Nanobody substitutions at the surface of a DUF501 protein

The starting design is a nanobody (VHH) modelled against a mostly helical surface of a DUF501 domain-containing protein from Gammaproteobacteria. Every structure and effect described here is computed from a model of the interface, not measured.

Target sequence: MTTPLSADDLEIITRQLGRTPSGIRRIAHYSPHGIPQVLEMETWVFNQPFPTFYWLSSSAIDKALARIESQGVVKELEQRIKDDPELREAYHDSHRDYIARRWDAMTDEHKSIIEEKGFTTLFETLGIGGIKNWDQVRCLHMQYGHHLAGSNVIGKILDEEYGIREIADKEGK

Starting nanobody: QVQLVESGGALVQPGGSLRLSCAASGFISGARNARWYRQAPGKEREWVAGMVIRTGSTSYEDSVKGRFTISRDDARNTVYLQMNSLKPEDTAVYYCNVFLDDFYWGQGTQVTVSS

Modelled complex:
Amino acid sequence: MTTPLSADDLEIITRQLGRTPSGIRRIAHYSPHGIPQVLEMETWVFNQPFPTFYWLSSSAIDKALARIESQGVVKELEQRIKDDPELREAYHDSHRDYIARRWDAMTDEHKSIIEEKGFTTLFETLGIGGIKNWDQVRCLHMQYGHHLAGSNVIGKILDEEYGIREIADKEGK
Amino acid sequence: QVQLVESGGALVQPGGSLRLSCAASGFISGARNARWYRQAPGKEREWVAGMVIRTGSTSYEDSVKGRFTISRDDARNTVYLQMNSLKPEDTAVYYCNVFLDDFYWGQGTQVTVSS
């Protein structure tokens, strides 16, 4: 069930994004102090697929992840996925979770149109943030947004190894 | 605050071995990750090896896998990089990096592999 965004939430999100947001289905995650952190997005828009389902809106988390990315952590994580079969499978399960949540969020009308127009394969194969090659991490922001809303092993690593959950939990305090 | 000092860089012949040390002046028991990077002349700094401190899990860039080993000694508050079967392309300044509450970098130690 989708609840309309409150005026207060919309104002915060506008400041977070630096623009007027569109295509938001709901806020998928708030900090414990009421700050929106993950937006759940429409994925069938203007009769076209838009496979990006979660957007990280948090300024605090965004800043922390950008710093981690600047240190080369994405490439390090991709190497770990290549070398560790258990991690690789857990990461592929994260893509499957993302795909399932995205599909389950669609209306029956949209599902019918997607199937009729032949876009089902796209929604079954493009994973987190639209990633086609499931061994790529690409962007920590998309991983962490999914982690807060669903189940994502990269986000779990970011919490355990980089303390990102502490930053997420303190936002708005 | 943590300060990191690398040492052990030297000139060695191809096929030789070298052990780099990264000594920390503060507690690294709360550190979450330790890493080695290197930067060759005219190139971007690149990740070489990493260790998850809590679990001891290690990872390596493909070109050094099987030749380099990252390790630590908690009693000495030190992280090591054992480098075996050194090649001229391993020539670089090697940097230690740890994550505790933020990223901390050493100033680097020069490794030169040539005859």
């Amino acid at each position: 069930m989708t609840t309309p965004l409150s005026a207060d939430d919309l104002e915060i999100i506008t400041r977070q994004l630096g623009r007027t947001p569109s295509g938001i289905r709901r806020i998928a995650h708030y900090s414990p102090h009421g700050i929106p952190q993950v937006l759940e997005m429409e994925t069938w828009v203007f009769n076209q697929p838009f496979p990006t389902f979660y957007w990280l809106s948090s300024s605090a988390i965004d800043k922390a992840l950008a710093r981690i990315e600047s240190q080369g952590v994405v490439k390090e994580l991709e190497q770990r996925i290549k070398d560790d079969p258990e991690l690789r499978e857990a990461y592929h399960d994260s893509h499957r979770d993302y795909i399932a949540r995205r599909w389950d969020a669609m209306t029956d009308e949209h599902k019918s149109i997607i199937e009729e127009k032949g876009f089902t394969t796209l929604f079954e194969t493009l994973g987190i943030g639209g990633i086609k090659n499931w061994d790529q991490v690409r962007c920590l922001h998309m991983q962490y947004g999914h982690h807060l809303a669903g189940s994502n092993v990269i986000g779990k690593i970011l919490d355990e190894e980089y303390g990102i959950r502490e930053i997420a939990d303190k936002e708005g305090k | 605050q943590v300060q990191l000092v690398e040492s052990g860089g030297a000139l060695v012949q191809p096929g030789g071995s070298l052990r780099l040390s990264c000594a920390a002046s503060g507690f690294i028991s709360g550190a979450r990750n330790a890493r080695w990077y290197r930067q060759a002349p005219g190139k971007e700094r690149e990740w070489v090896a990493g260790m998850v401190i809590r679990t001891g899990s290690t990872s390596y860039e493909d070109s050094v896998k099987g030749r380099f080993t990252i390790s630590r000694d908690d009693a000495r508050n030190t992280v090591y990089l054992q480098m075996n079967s050194l090649k001229p392309e391993d020539t670089a300044v090697y940097y230690c990096n740890v994550f505790l509450d933020d990223f901390y970098w050493g100033q680097g130690t020069q490794v030169t592999v040539s005859s």

Numbering runs sequentially along each chain, not by an antibody scheme. In the binder's CDR1, R32 reaches target D159, E161 and E166, while R35 meets target E76 and Y162. CDR2 lies by target R80, E160 and E161, and CDR3 covers target R67, I68, Q71 and Y162. The framework also takes part: binder Y37 and W105 hydrogen-bond to target Q71, W47 rests against target E76 and Q79, and D62 and K65 pair with target K82 and D83, respectively.

Each trial alters the parent sequence, meaning the best binder so far.

Trial 1. Binder R54, in CDR2, forms a salt bridge with target E160. What does R54L do?

Prediction: The variant is expected to bind about as tightly as the parent sequence, which stays in place. L54 has no lasting contact with the target, suggesting that the salt bridge contributes little.

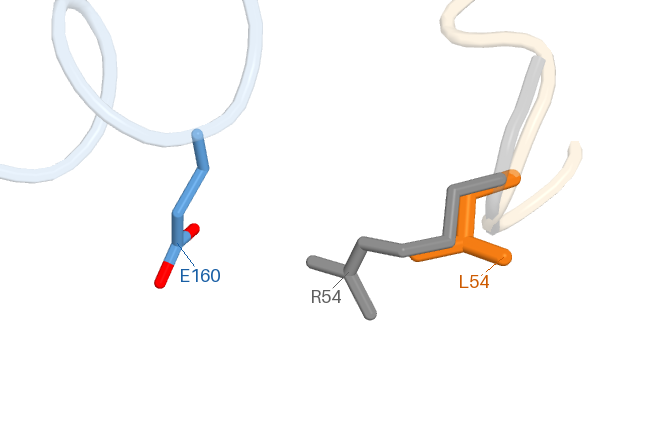
R54L beside target E160, with the old side chain gray, the new one orange and target residues blue. Each close-up shows one of several predicted models, with close polar atoms joined by dashes; the text counts only contacts that most of the models share.

Trial 2. Binder R35 forms a salt bridge with target E76, and both touches and hydrogen-bonds to Y162. How does R35H fare?

Prediction: It is predicted to bind more weakly and is dropped. The model cannot place it reliably, so its contacts are unknown. Histidine is shorter and usually uncharged, which probably makes it a poorer partner for E76.

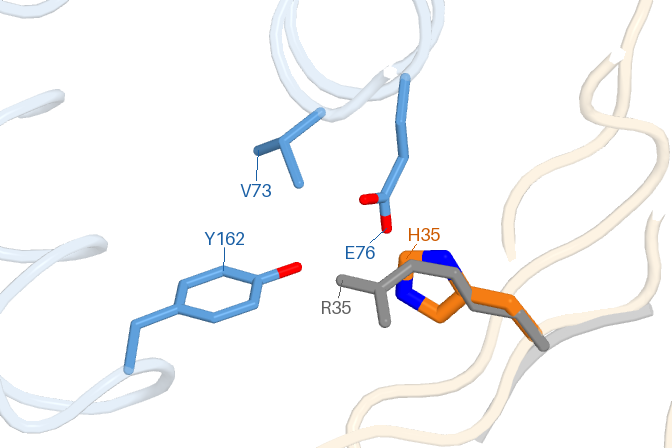
R35H with target V73, E76 and Y162.

Trial 3. Binder A31, in CDR1, has no regular target contact, while R54 pairs with target E160. What follows from A31F with R54K?

Prediction: Tighter binding is predicted, and this becomes the parent sequence. Neither F31 nor K54 touches the target consistently, so the contacts do not explain the gain, and neither substitution can be credited alone.

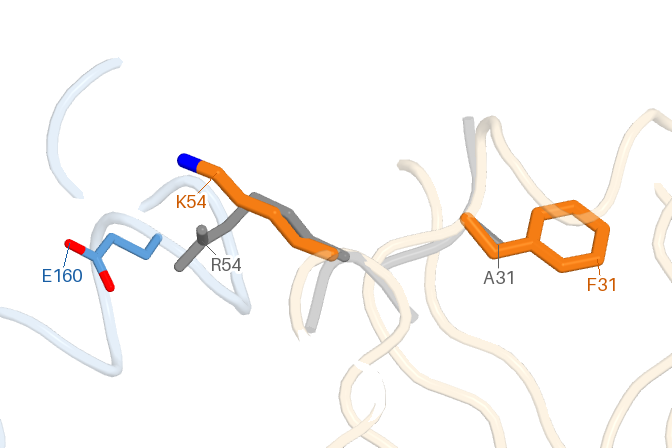
R54K and A31F, shown with target E160.

Trial 4. In CDR3, binder N97 only grazes target Q71, while F103 nestles against R67, I68, Q71 and Y162. What happens with N97H and F103S?

Prediction: The pair is predicted to bind far more weakly and is discarded. No dependable pose emerges. Small, polar serine probably cannot cover the patch under the phenylalanine ring, though H97 may also contribute.

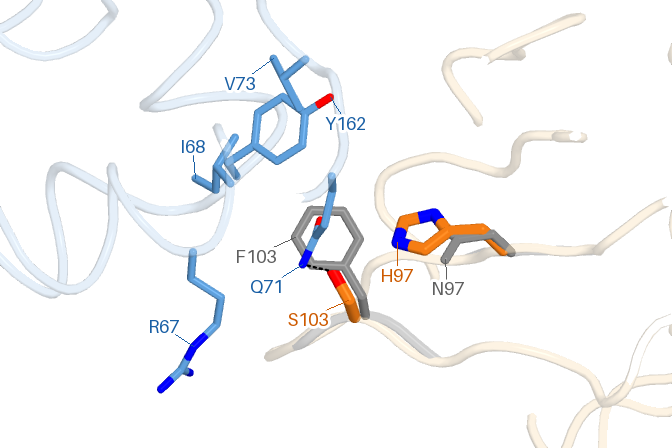
F103S and N97H with target R67, I68, Q71 and Y162.

Trial 5. Binder R32 hydrogen-bonds to the target backbone at D159 and E160, lies against E161 and Y162, and pairs with E166. Binder D102, in CDR3, rests on target R67 in a salt bridge. What do R32N and D102Y do?

Prediction: Modelled binding is much weaker, so the parent sequence stands. N32 touches E161 and hydrogen-bonds to its backbone, while Y102 finds no steady partner. The lost charge pairs are a likely cause, but their shares cannot be separated.

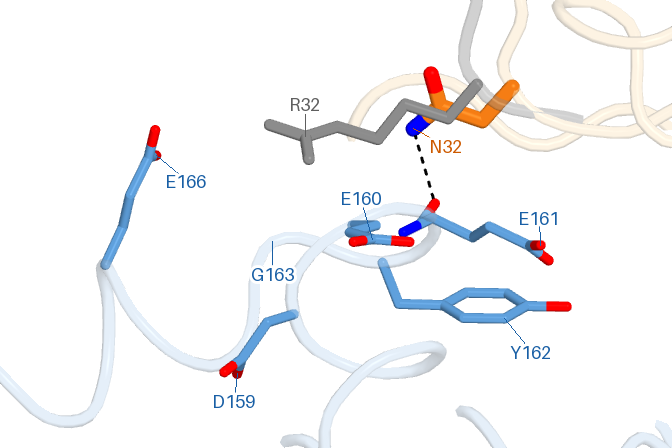
R32N among target D159, E160, E161, Y162 and E166.

Trial 6. Binder R35 engages target E76 and Y162, and binder F103 covers target R67, I68, Q71 and Y162. How does R35K with F103M compare?

Prediction: This variant is predicted to bind more tightly and becomes the parent sequence. K35 keeps the salt bridge and hydrogen bond and also lies against E76, while M103 touches only I68 and Q71. Elsewhere, binder N33 gains a hydrogen bond to the target E161 backbone, and binder W105 loses its bond to Q71. Lysine may fit better beside E76, though this trial alone cannot assign the credit.

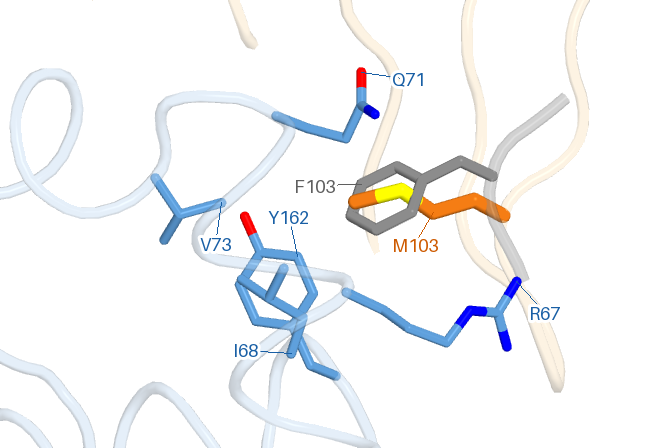
F103M beside target R67, I68, Q71 and Y162.

Trial 7. In CDR2, binder V52 leans on target E161, and I53 makes no consistent contact. What comes of V52S with I53L?

Prediction: The variant is predicted to bind far more weakly and is not kept. S52 scarcely reaches E161, and L53 gains no steady contact. Losing valine's nonpolar bulk may loosen the fit, although L53 could also alter the loop.

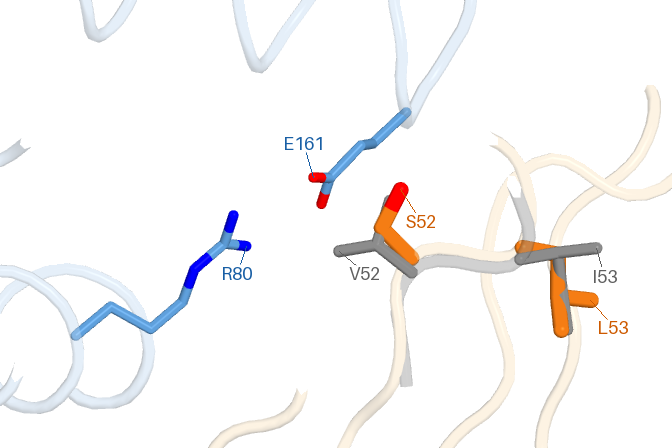
V52S and I53L with target R80 and E161.

Trial 8. Binder K35 engages target E76 and Y162, and binder V52 touches target E161. What is the effect of K35R with V52T?

Prediction: Much weaker binding is computed, leaving the parent sequence unchanged. The pose is too uncertain to read. Earlier designs accommodate R35, so threonine's hydroxyl in place of a methyl group may be part of the cost, but it is not tested alone.

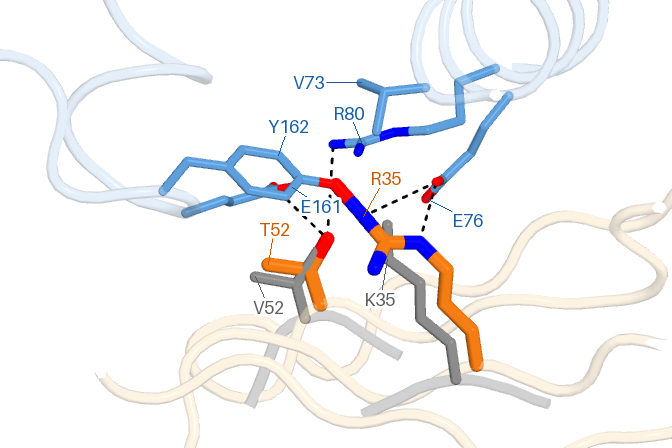
K35R and V52T with target E76, R80, E161 and Y162.

Trial 9. Binder N33, in CDR1, hydrogen-bonds to the target E161 backbone, and binder D102 pairs with target R67. How do N33L and D102G fare?

Prediction: The design is predicted to bind far more weakly and is set aside. Its placement is unresolved. Leucine's side chain cannot hydrogen-bond, and glycine removes a charge while adding flexibility, so either could be responsible.

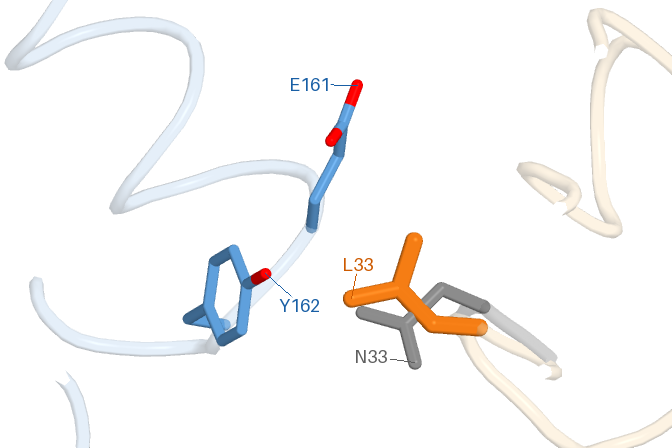
N33L beside target E161 and Y162.

Trial 10. Binder R32 contacts target E160, E161, Y162 and E166, while F99, in CDR3, sits against Y162. What follows from R32S with F99S?

Prediction: Predicted binding weakens sharply, and neither substitution is retained. The model settles on no trustworthy arrangement. Replacing both large side chains with serine plausibly uncovers Y162 and leaves E166 unpaired.

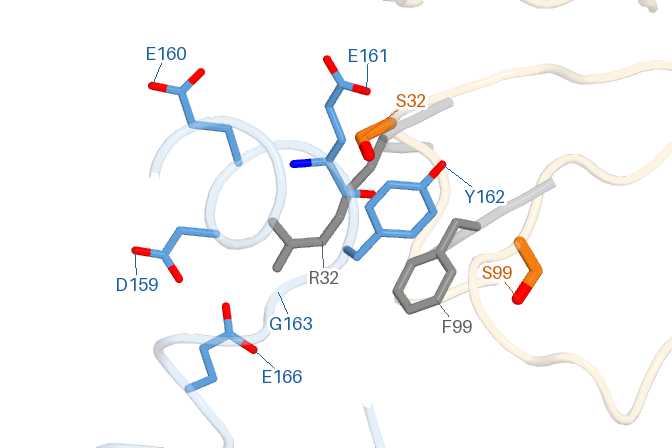
R32S and F99S laid onto the parent sequence's pose, with target E160, E161, Y162 and E166.

Trial 11. Among their other contacts, binder R32 and K35 form salt bridges with target E166 and E76, respectively. What do R32Y and K35N do?

Prediction: This variant is expected to bind far more weakly, and the parent sequence holds. Its contacts cannot be assigned with confidence. Both substitutions remove positive charge facing acidic residues, which probably accounts for some of the loss.

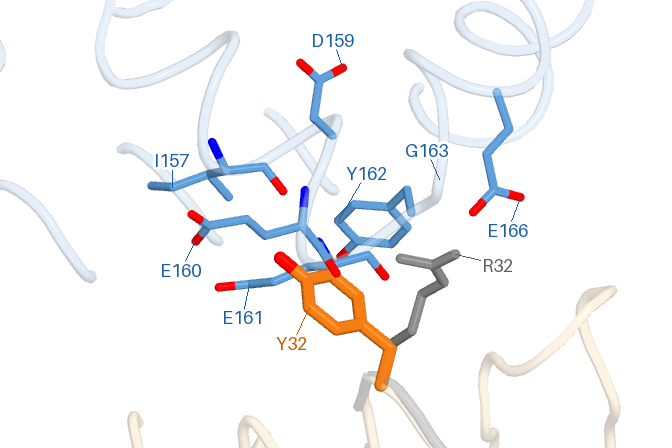
R32Y laid onto the parent sequence's pose, near target D159, E160, E161, Y162 and E166.

Trial 12. Binder M103 touches target I68 and Q71. What happens with M103F?

Prediction: The design is predicted to bind more tightly and becomes the parent sequence. F103 reaches Y162 as well as I68 and Q71, although binder W105 no longer rests on Q71. The broad ring seems to span this patch better than methionine. Only R35K now separates this design from that of trial 3, so lysine can be credited with a gain of its own.

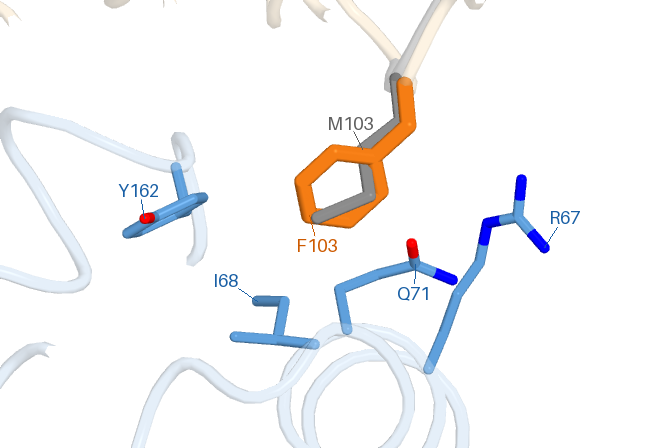
M103F with target R67, I68, Q71 and Y162.

Trial 13. Binder N33 bonds to the target E161 backbone, and binder K35 engages target E76 and Y162. How does N33K with K35R compare?

Prediction: Far weaker binding is predicted, so the pair is dropped. K33 forms salt bridges with E76 and E161 and touches E161 and Y162, but lies near the positive target R80. R35 pairs with E76 and hydrogen-bonds to the Q71 backbone instead of Y162. Binder W105 regains its bond to Q71, while binder R32 loses its bond to the D159 backbone. Repulsion and the less favored arginine may outweigh the added salt bridges.

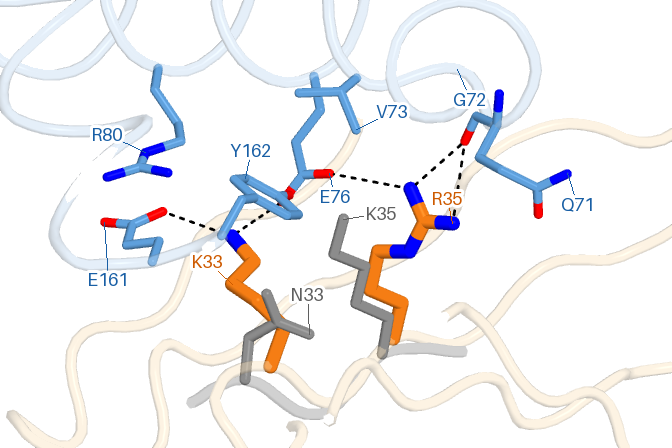
N33K and K35R among target Q71, E76, R80, E161 and Y162.

Trial 14. Binder R32 bonds to the target backbone at D159 and E160, lies along E161 and Y162, and pairs with E166. What does R32Y do alone?

Prediction: It is predicted to bind much more weakly and is not adopted. Y32 rests against E161, Y162 and G163 and hydrogen-bonds to E166, but the salt bridge and backbone bonds disappear. Binder Y37 also loses its bond to the target Q71 backbone. Aromatic contact apparently cannot replace arginine's charge and hydrogen-bond donors.

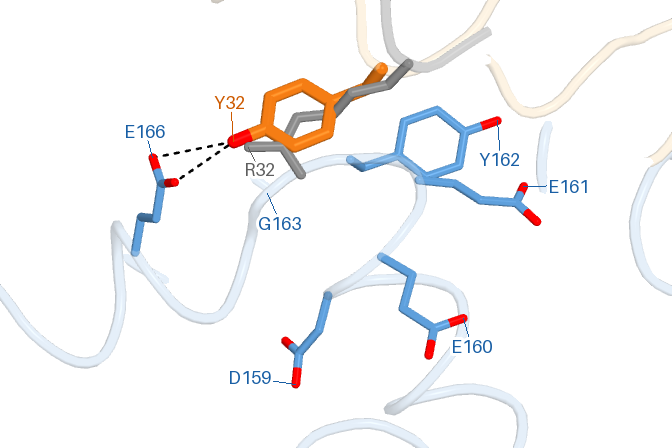
R32Y with target D159, E160, E161, Y162, G163 and E166.

Trial 15. Binder D102 pairs with target R67, and binder F103 covers target I68, Q71 and Y162. What comes of D102E with F103L?

Prediction: Computed binding is far weaker, and the parent sequence remains. E102 holds no steady contact and L103 touches only Q71, which binder W105 now also rests against. Keeping charge and hydrophobicity seems insufficient when length and shape change, though either substitution could dominate.

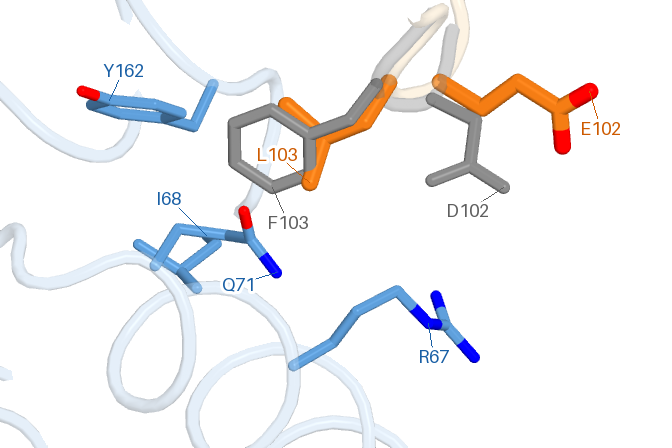
F103L and D102E beside target R67, I68, Q71 and Y162.

Trial 16. Binder V52 sits against target E161. How does V52I fare?

Prediction: The variant is predicted to bind more weakly and is passed over. I52 still touches E161, but binder R32 loses its bond to the target D159 backbone. The extra carbon may nudge the neighboring CDR1 loop.

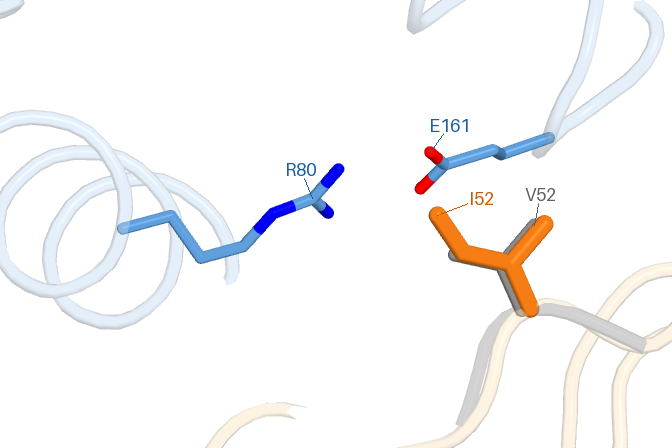
V52I with target R80 and E161.

Trial 17. Binder F99 lies against target Y162, and binder D102 pairs with target R67. What is the effect of F99M with D102P?

Prediction: The design is expected to bind far more weakly and is discarded. No reliable binding geometry is found. Methionine lacks the aromatic face, while proline removes the charge and constrains the backbone, and any of these could unsettle CDR3.

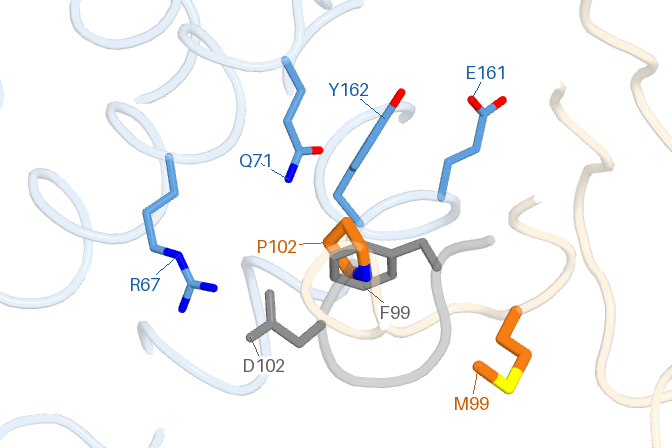
D102P and F99M with target R67, Q71, E161 and Y162.

Trial 18. Binder R32 contacts the target from D159 to Y162 and forms a salt bridge with E166. What happens with R32H?

Prediction: Much weaker binding is predicted, and the parent sequence is kept. H32 touches E161, Y162 and G163 without the backbone bonds or salt bridge, and binder K35 loses its close packing with target E76. Histidine probably lacks the necessary reach and charge.

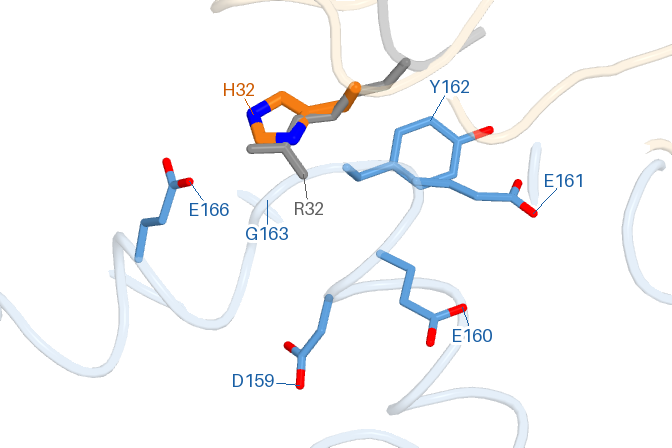
R32H among target D159, E160, E161, Y162, G163 and E166.

The best design overall comes from trial 12 and carries A31F, R35K and R54K. It is predicted to bind far more tightly than the starting design, and its interface is modelled with confidence.

Final nanobody: QVQLVESGGALVQPGGSLRLSCAASGFISGFRNAKWYRQAPGKEREWVAGMVIKTGSTSYEDSVKGRFTISRDDARNTVYLQMNSLKPEDTAVYYCNVFLDDFYWGQGTQVTVSS

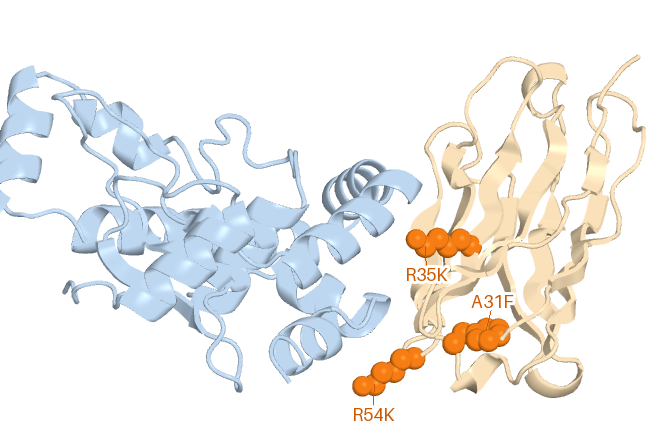
The whole final complex, with the target pale blue, the binder pale orange and side chains that differ from the start as orange spheres.

The predictions favor well-placed positive charges in CDR1. Binder position 32 does best with arginine, which reaches target E166 and the D159 and E160 backbone; tyrosine and histidine each cost a great deal. Position 35, facing target E76 and Y162, favors lysine over arginine, and arginine over histidine. N33 adds a bond to the target E161 backbone, and variants with leucine or lysine there fare poorly, though each carries another substitution.

Side-chain shape also appears to matter. Binder position 103 favors phenylalanine across target I68, Q71 and Y162, and position 52 favors valine against target E161, where even isoleucine does worse. Binder F99 on target Y162 and binder D102 opposite target R67 look worth keeping, on the evidence of paired substitutions only. The framework contacts from Y37, W47, D62 and K65 persist but are untested, while the salt bridge from position 54 seems dispensable.

Overall, the predictions favor keeping these charge pairs and the aromatic cover around target Y162. They argue against shrinking contact residues to serine or glycine, adding positive charge near target R80, or assuming that a chemically similar side chain will fit equally well.